Student: The target is a type II toxin-antitoxin system RelE/ParE family toxin: MTYQVRYEREAQKALKKMDKFQAKVILNWIEKKLVGTDDPRRYGKGLTANKSGYWRYRVGAYRIIADISEQEVTILILSIGHRSEVYK
The starting nanobody, numbered sequentially along its chain, is: QVQLQESGGGLEQAGDSLRLSCAASGLTDIFVGDGWFRQAPGKEREFVAYITLFAGITYYTNSVKGRFTISRDNAKNTVYLQMNSLKPEDTAVYYCARAEFSNNIGSPEEYDYWGQGTQVTVSS

This is the structural model for those sequences.
Amino acid sequence: MTYQVRYEREAQKALKKMDKFQAKVILNWIEKKLVGTDDPRRYGKGLTANKSGYWRYRVGAYRIIADISEQEVTILILSIGHRSEVYK
Amino acid sequence: QVQLQESGGGLEQAGDSLRLSCAASGLTDIFVGDGWFRQAPGKEREFVAYITLFAGITYYTNSVKGRFTISRDNAKNTVYLQMNSLKPEDTAVYYCARAEFSNNIGSPEEYDYWGQGTQVTVSS
Repeated sequence: MTYQVRYEREAQKALKKMDKFQAKVILNWIEKKLVGTDDPRRYGKGLTANKSGYWRYRVGAYRIIADISEQEVTILILSIGHRSEVYK
Repeated sequence: QVQLQESGGGLEQAGDSLRLSCAASGLTDIFVGDGWFRQAPGKEREFVAYITLFAGITYYTNSVKGRFTISRDNAKNTVYLQMNSLKPEDTAVYYCARAEFSNNIGSPEEYDYWGQGTQVTVSS
């Protein structure tokens, strides 16, 4: 069973606004590690607080928040942000 | 602005091979992949193949698996569709397309740029 990756509107906006080189690094990582994976939780960590079921990946100084659906076999990228912006 | 130009279409016999090319020109900001679609007379445009930009992961509609191969030459900014073991049901106008983001690679609505199409006709 292999997962597909989808991007929520907020994540798409973030990729279009960030530095083009950094966006390509993040997209390349997603492509290599997430697209077609049979283990979407091999990397990253679960978010256990009030964001139950969400997953977090890290690429350099950026954090990727995703909703992993076993039912749809899909990793939905919800947001991408610089570490300092996400927790401030 | 991105422009896509297909070439390589033609008239072939069943069992023959044909390679389509899709050259991209113009300024591109961000994209995640390129695809091929086809449309036979009186039918809806249907997904054929897709390739991701970085790792080159490929996807195919079932009717072409094992016969068609999508590939990319990044230096030439060109995507190819190698079509082997052609069948009359492969007869269609073939379009290449580019997606900034593709949440459903089989849906034409998810693609931002389209070529003008190239005719492929396969006779028995």

Tutor: Every structure and binding outcome here is a prediction from a modelled interface, not a measurement.

Student: Would swapping the starting nanobody for its D29R+N103R variant improve our hit?

Tutor: No, it's a predicted setback. Binder position 29 in CDR1 trades a salt bridge with target K20 for hydrogen bonds to the target backbone at K16 and M18. In CDR3, R103 still lies against target R6 but loses asparagine's hydrogen bond to the target's Y7 backbone. Both substitutions bring positive charge to basic patches, which may be the cost.

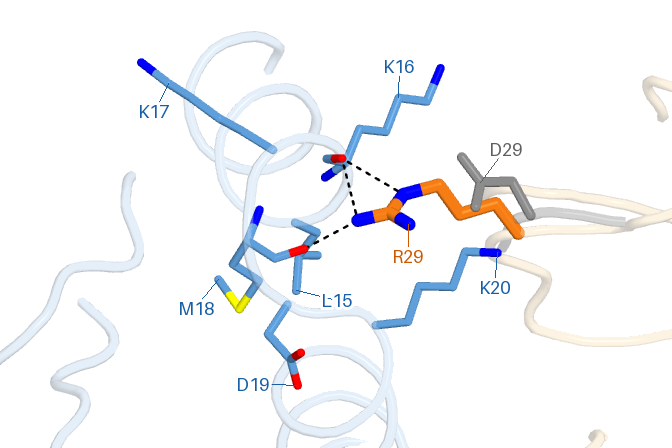
D29R near target residues L15 to K20, with the old side chain gray, the new one orange and the target's residues blue. Each close-up shows one of several predicted models, with close polar atoms joined by dashes; a bond that most other predictions lack is treated as absent in the text.

Student: How does E100S+F101R alter recognition of the target?

Tutor: Predicted recognition worsens greatly. In the template, our best design so far and still the starting one, CDR3's E100 pairs with target K16, while F101 nestles against target Y7, Q12, L15 and K16. The variant cannot be placed reliably, but it removes both the acid and the ring behind those contacts.

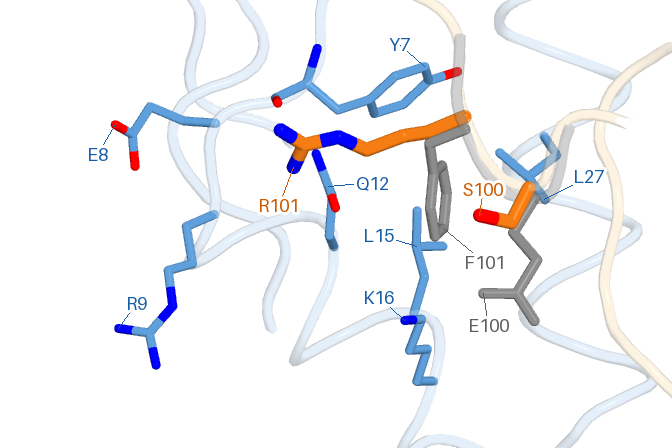
E100S+F101R laid onto the template's pose, near target Y7, Q12, L15 and K16.

Student: Is T52I+G56N an upgrade over the template?

Tutor: No, it's a large predicted downgrade. CDR2's T52 hydrogen-bonds to target E31, which the binder's G56 only grazes. The new pose is uncertain, though isoleucine lacks the bonding hydroxyl and asparagine might strain the loop.

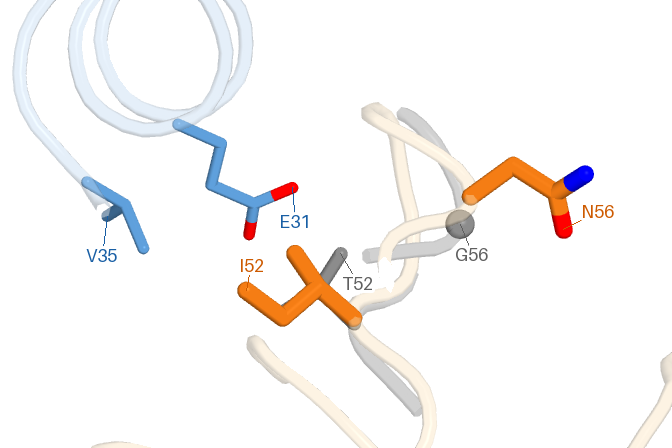
T52I+G56N beside target E31 and V35.

Student: Is F101S worth synthesizing for tighter binding?

Tutor: No, it's predicted to bind worse. No dependable pose emerges, but a small polar serine probably cannot replace the ring's broad contact.

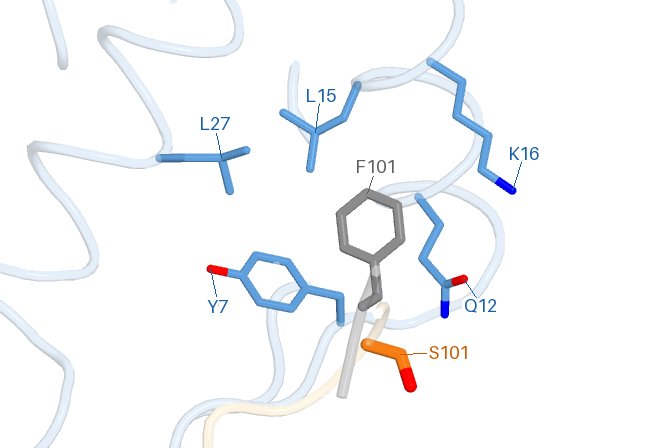
F101S beside target Y7, Q12, L15 and K16.

Student: Any binding penalty from I30M+F101L?

Tutor: Yes, a predicted penalty. The binder's I30 in CDR1 and F101 both touch target L15. Their replacements remain hydrophobic, suggesting that shape matters too, although the new contacts are unresolved.

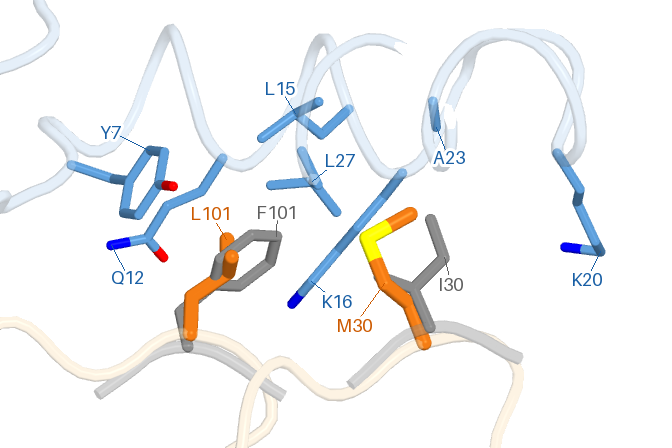
I30M+F101L near target Y7, L15, K20 and L27.

Student: Would you expect D29Q+N103L to destabilise the complex?

Tutor: Yes, I expect so. Glutamine has no charge to pair with target K20, and leucine's side chain cannot hydrogen-bond to the target's Y7 backbone. That is inference, since the variant's placement is unclear.

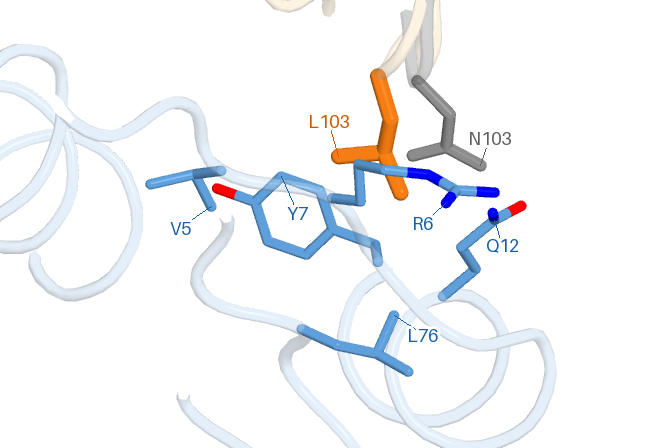
N103L laid onto the template's pose, near target V5, R6 and Y7.

Student: Would swapping the template for A55G improve our hit?

Tutor: No, it's predicted to be a lateral change. This CDR2 residue bonds to target E31 through its backbone, which glycine preserves. The binder's G56 adds another backbone bond to E31 without evident benefit, and alanine stays.

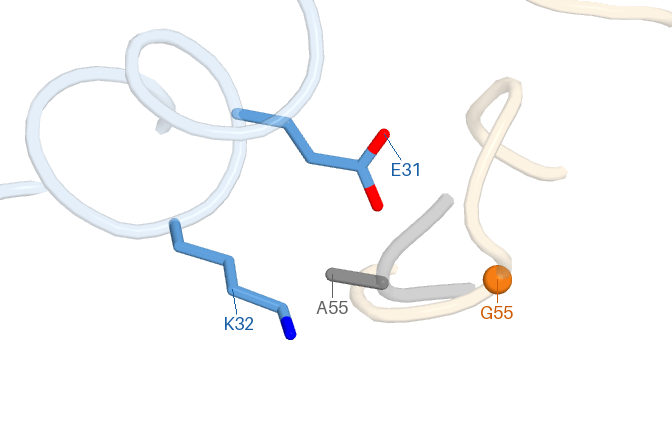
A55G beside target E31 and K32.

Student: How does F54L+N103S alter recognition?

Tutor: Modelled recognition worsens. CDR2's F54 lies along a target helix at K24, L27, N28 and E31. The new geometry is uncertain, but leucine may cover less of that helix, and serine may fall short of target Y7.

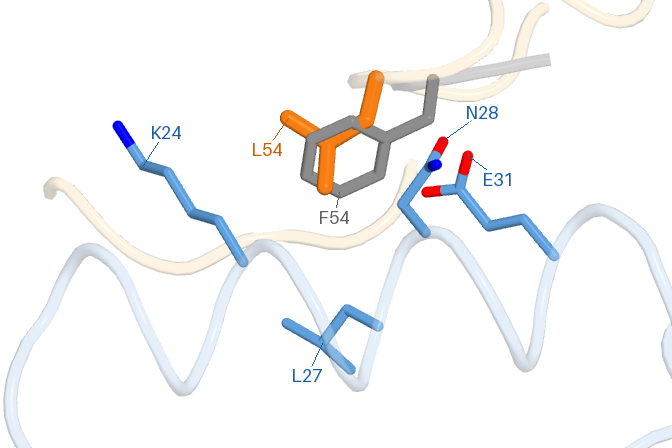
F54L beside target K24, L27, N28 and E31.

Student: Is L53K+F101D an upgrade?

Tutor: No, it's a steep predicted downgrade, with no trustworthy pose. CDR2's L53 bonds to target E31 through its backbone, so lysine's effect is hard to read. Aspartate puts charge where a ring covers target Y7 and L15, probably a poor match.

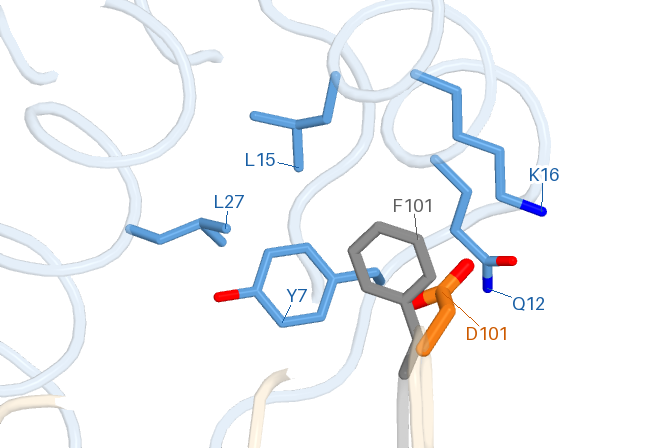
F101D laid onto the template's pose, near target Y7, Q12, L15 and K16.

Student: Is A55V worth synthesizing?

Tutor: Yes, likely worth it: predicted binding improves greatly. Valine keeps the backbone bond to target E31 and adds packing against E31 and K32, plausibly using their nonpolar stems. Another backbone bond to E31 moves from binder L53 to G56. Since A55G also gains that G56 bond, packing seems the better explanation. This becomes the template.

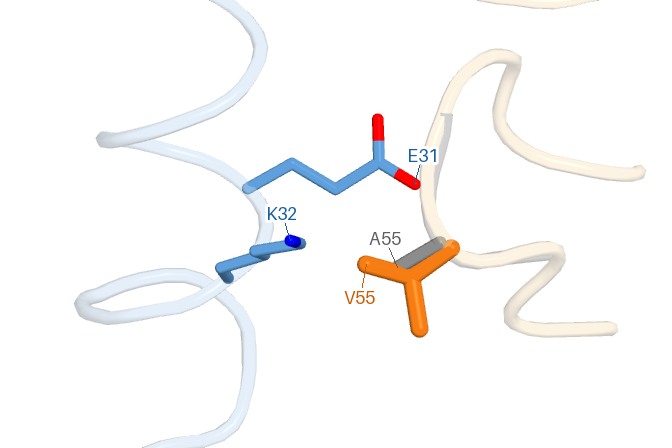
A55V beside target E31 and K32.

Student: Any penalty from V55R+I57R?

Tutor: Yes, a heavy predicted penalty. R55 keeps valine's contacts, but CDR2's position 57 exchanges packing against target V35 for a hydrogen bond to its backbone, and binder G56 loses its bond to target E31. Long, charged side chains may fit here less well than compact hydrophobic ones.

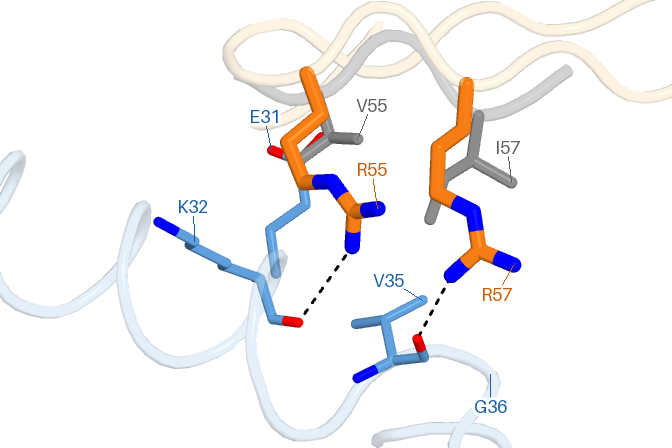
V55R+I57R beside target E31, K32 and V35.

Student: Would you expect T52H+I57Y to destabilise the complex?

Tutor: Yes, severely, according to the prediction. H52 still bonds to target E31, and both new rings touch target V35. However, binder F54, V55 and G56 all lose their backbone bonds to E31, suggesting that added bulk displaces the loop.

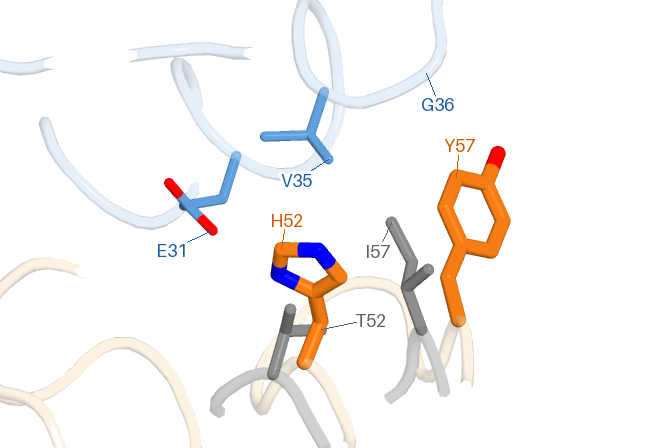
T52H+I57Y beside target E31, V35 and G36.

Student: Would swapping the template for F54E+F101W improve our hit?

Tutor: No, it's a major predicted setback. Both positions keep their packing partners, and W101 adds a backbone bond with target Y7. Yet binder V32, G56 and I57 lose contacts with target L27, E31 and V35, respectively. E54 may repel target E31, or the larger ring may disturb the fit.

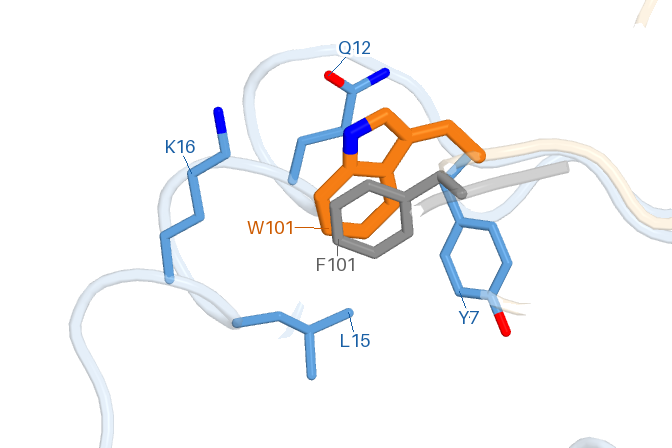
F101W beside target Y7, Q12, L15 and K16.

Student: How does F54Y+E100Q alter recognition?

Tutor: Predicted recognition improves. Y54 preserves the ring's helix contacts, Q100 gives up the salt bridge and merely brushes target K16, and binder I30 gains contact with target L27. That bridge appears dispensable, though neither substitution can be credited alone. Both enter the template.

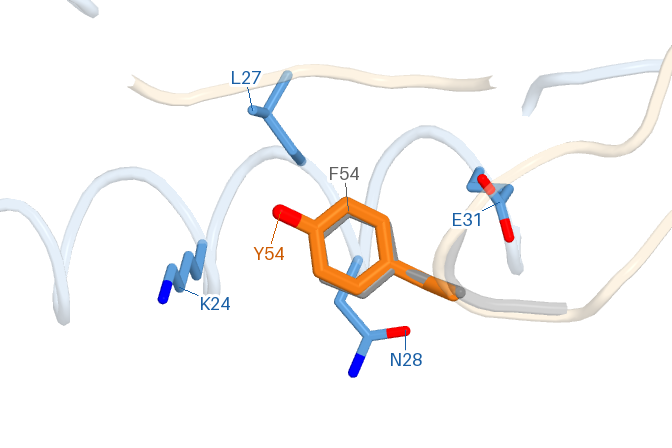
F54Y beside target K24, L27, N28 and E31.

Student: Is S102G+N104F an upgrade?

Tutor: Yes, it's a predicted upgrade. In CDR3, F104 rests against target R6 where asparagine has no lasting contact, while position 102 loses a faint touch on target V5. Aromatic rings can suit arginine's flat, charged end, and glycine may ease the turn. This step carries both forward.

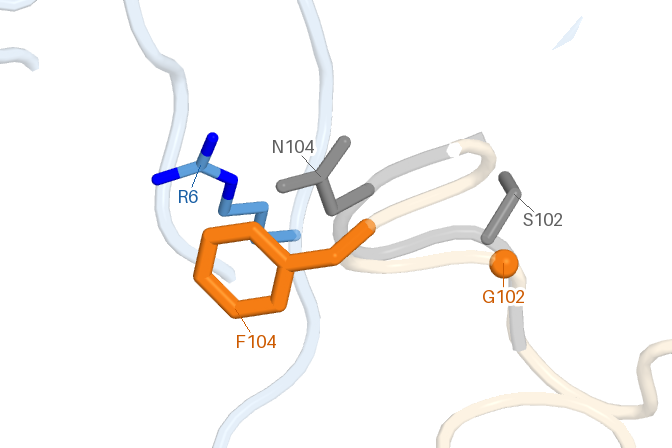
S102G+N104F beside target R6.

Student: Is T52P+N103Y worth synthesizing?

Tutor: No, it's predicted to bind far worse. The pose is unresolved, but proline removes the hydroxyl that bonds to target E31, and tyrosine may be too bulky to reproduce asparagine's bonding at target R6 and Y7.

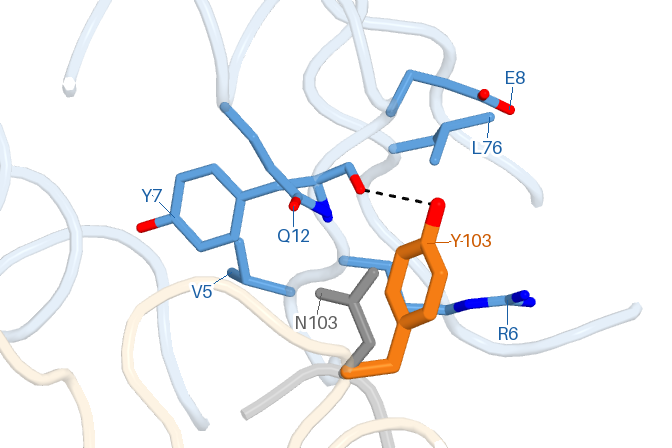
N103Y near target V5, R6, Y7 and E8.

Student: Any penalty from I57K+F101I?

Tutor: Yes, a large predicted penalty. K57 replaces packing against target V35 with a bond to its backbone. I101 keeps the ring's partners and adds target L27, while binder I30 also gains contacts. Those additions apparently cannot offset losing the isoleucine at 57, the ring at 101, or both.

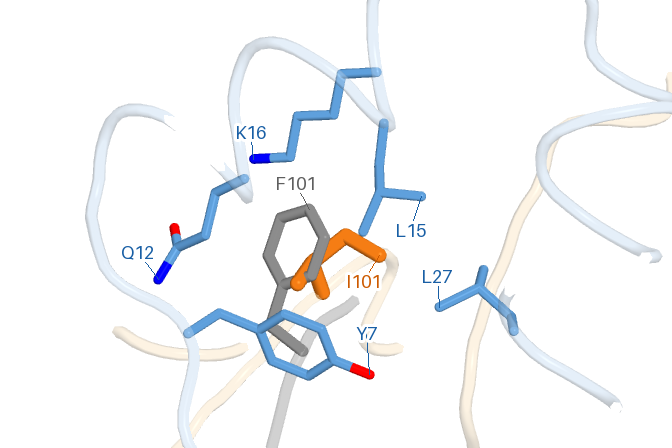
F101I beside target Y7, L15, K16 and L27.

Student: Would you expect F31Y to destabilise the complex?

Tutor: No, predicted stability stays about the same. Either ring at this CDR1 position only skims target L27, so the hydroxyl seems to have little to engage. The template keeps F31.

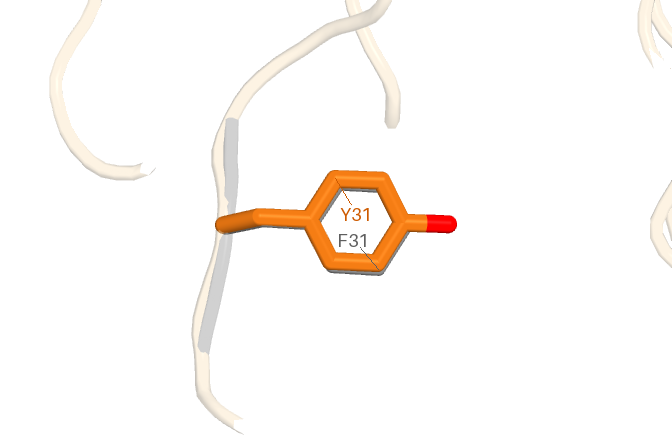
F31Y, with no target residue close enough to draw.

Student: Would swapping the template for Y54Q+F101N improve our hit?

Tutor: No, it's a predicted setback. Q54 retains the helix contacts, but N101 exchanges the ring's packing for a backbone bond with target Y7. The binder shifts and, despite new contacts elsewhere, its V32 and I57 leave target L27 and V35. Lost hydrophobic contact is a plausible cause.

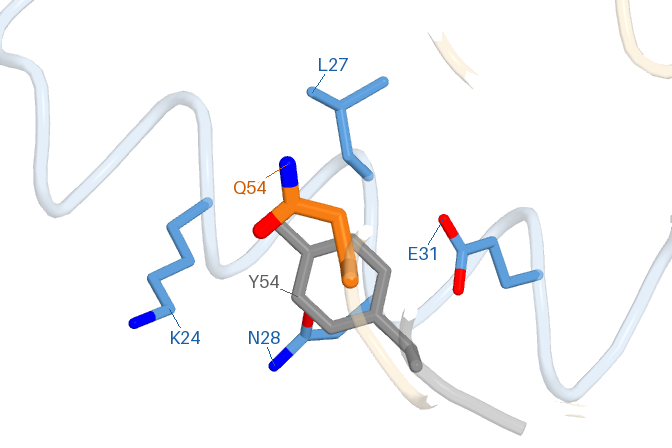
Y54Q beside target K24, L27, N28 and E31.

Student: Which design is best overall?

Tutor: The template carrying F54Y+A55V+E100Q+S102G+N104F, predicted to bind far better than the start, with a confidently modelled interface: QVQLQESGGGLEQAGDSLRLSCAASGLTDIFVGDGWFRQAPGKEREFVAYITLYVGITYYTNSVKGRFTISRDNAKNTVYLQMNSLKPEDTAVYYCARAQFGNFIGSPEEYDYWGQGTQVTVSS

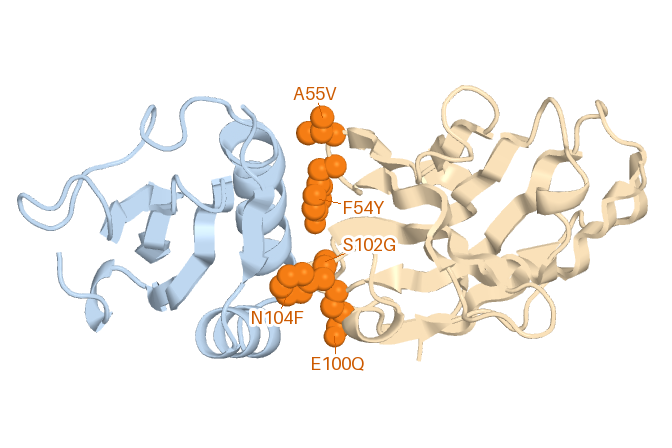
The final complex, target pale blue and binder pale orange, with side chains that differ from the start as orange spheres.

Student: What does this target want from a binder?

Tutor: The predictions favor a CDR2 that holds target E31 through T52's hydroxyl and the loop backbone, with an aromatic ring at 54, valine at 55 and isoleucine at 57. In CDR3 they favor phenylalanine at 101, asparagine at 103 for the target's Y7 backbone, and G102 together with F104 beside target R6. CDR1 contributes an acid at 29 for target K20, and hydrophobic I30 and V32 around target L15 and L27.

They disfavor replacing binder F101 or T52, losing the ring at 54, and adding arginine or lysine at the interface. Most of that evidence comes from paired substitutions, so the clearest single-position lessons are keeping F101 and placing valine at 55.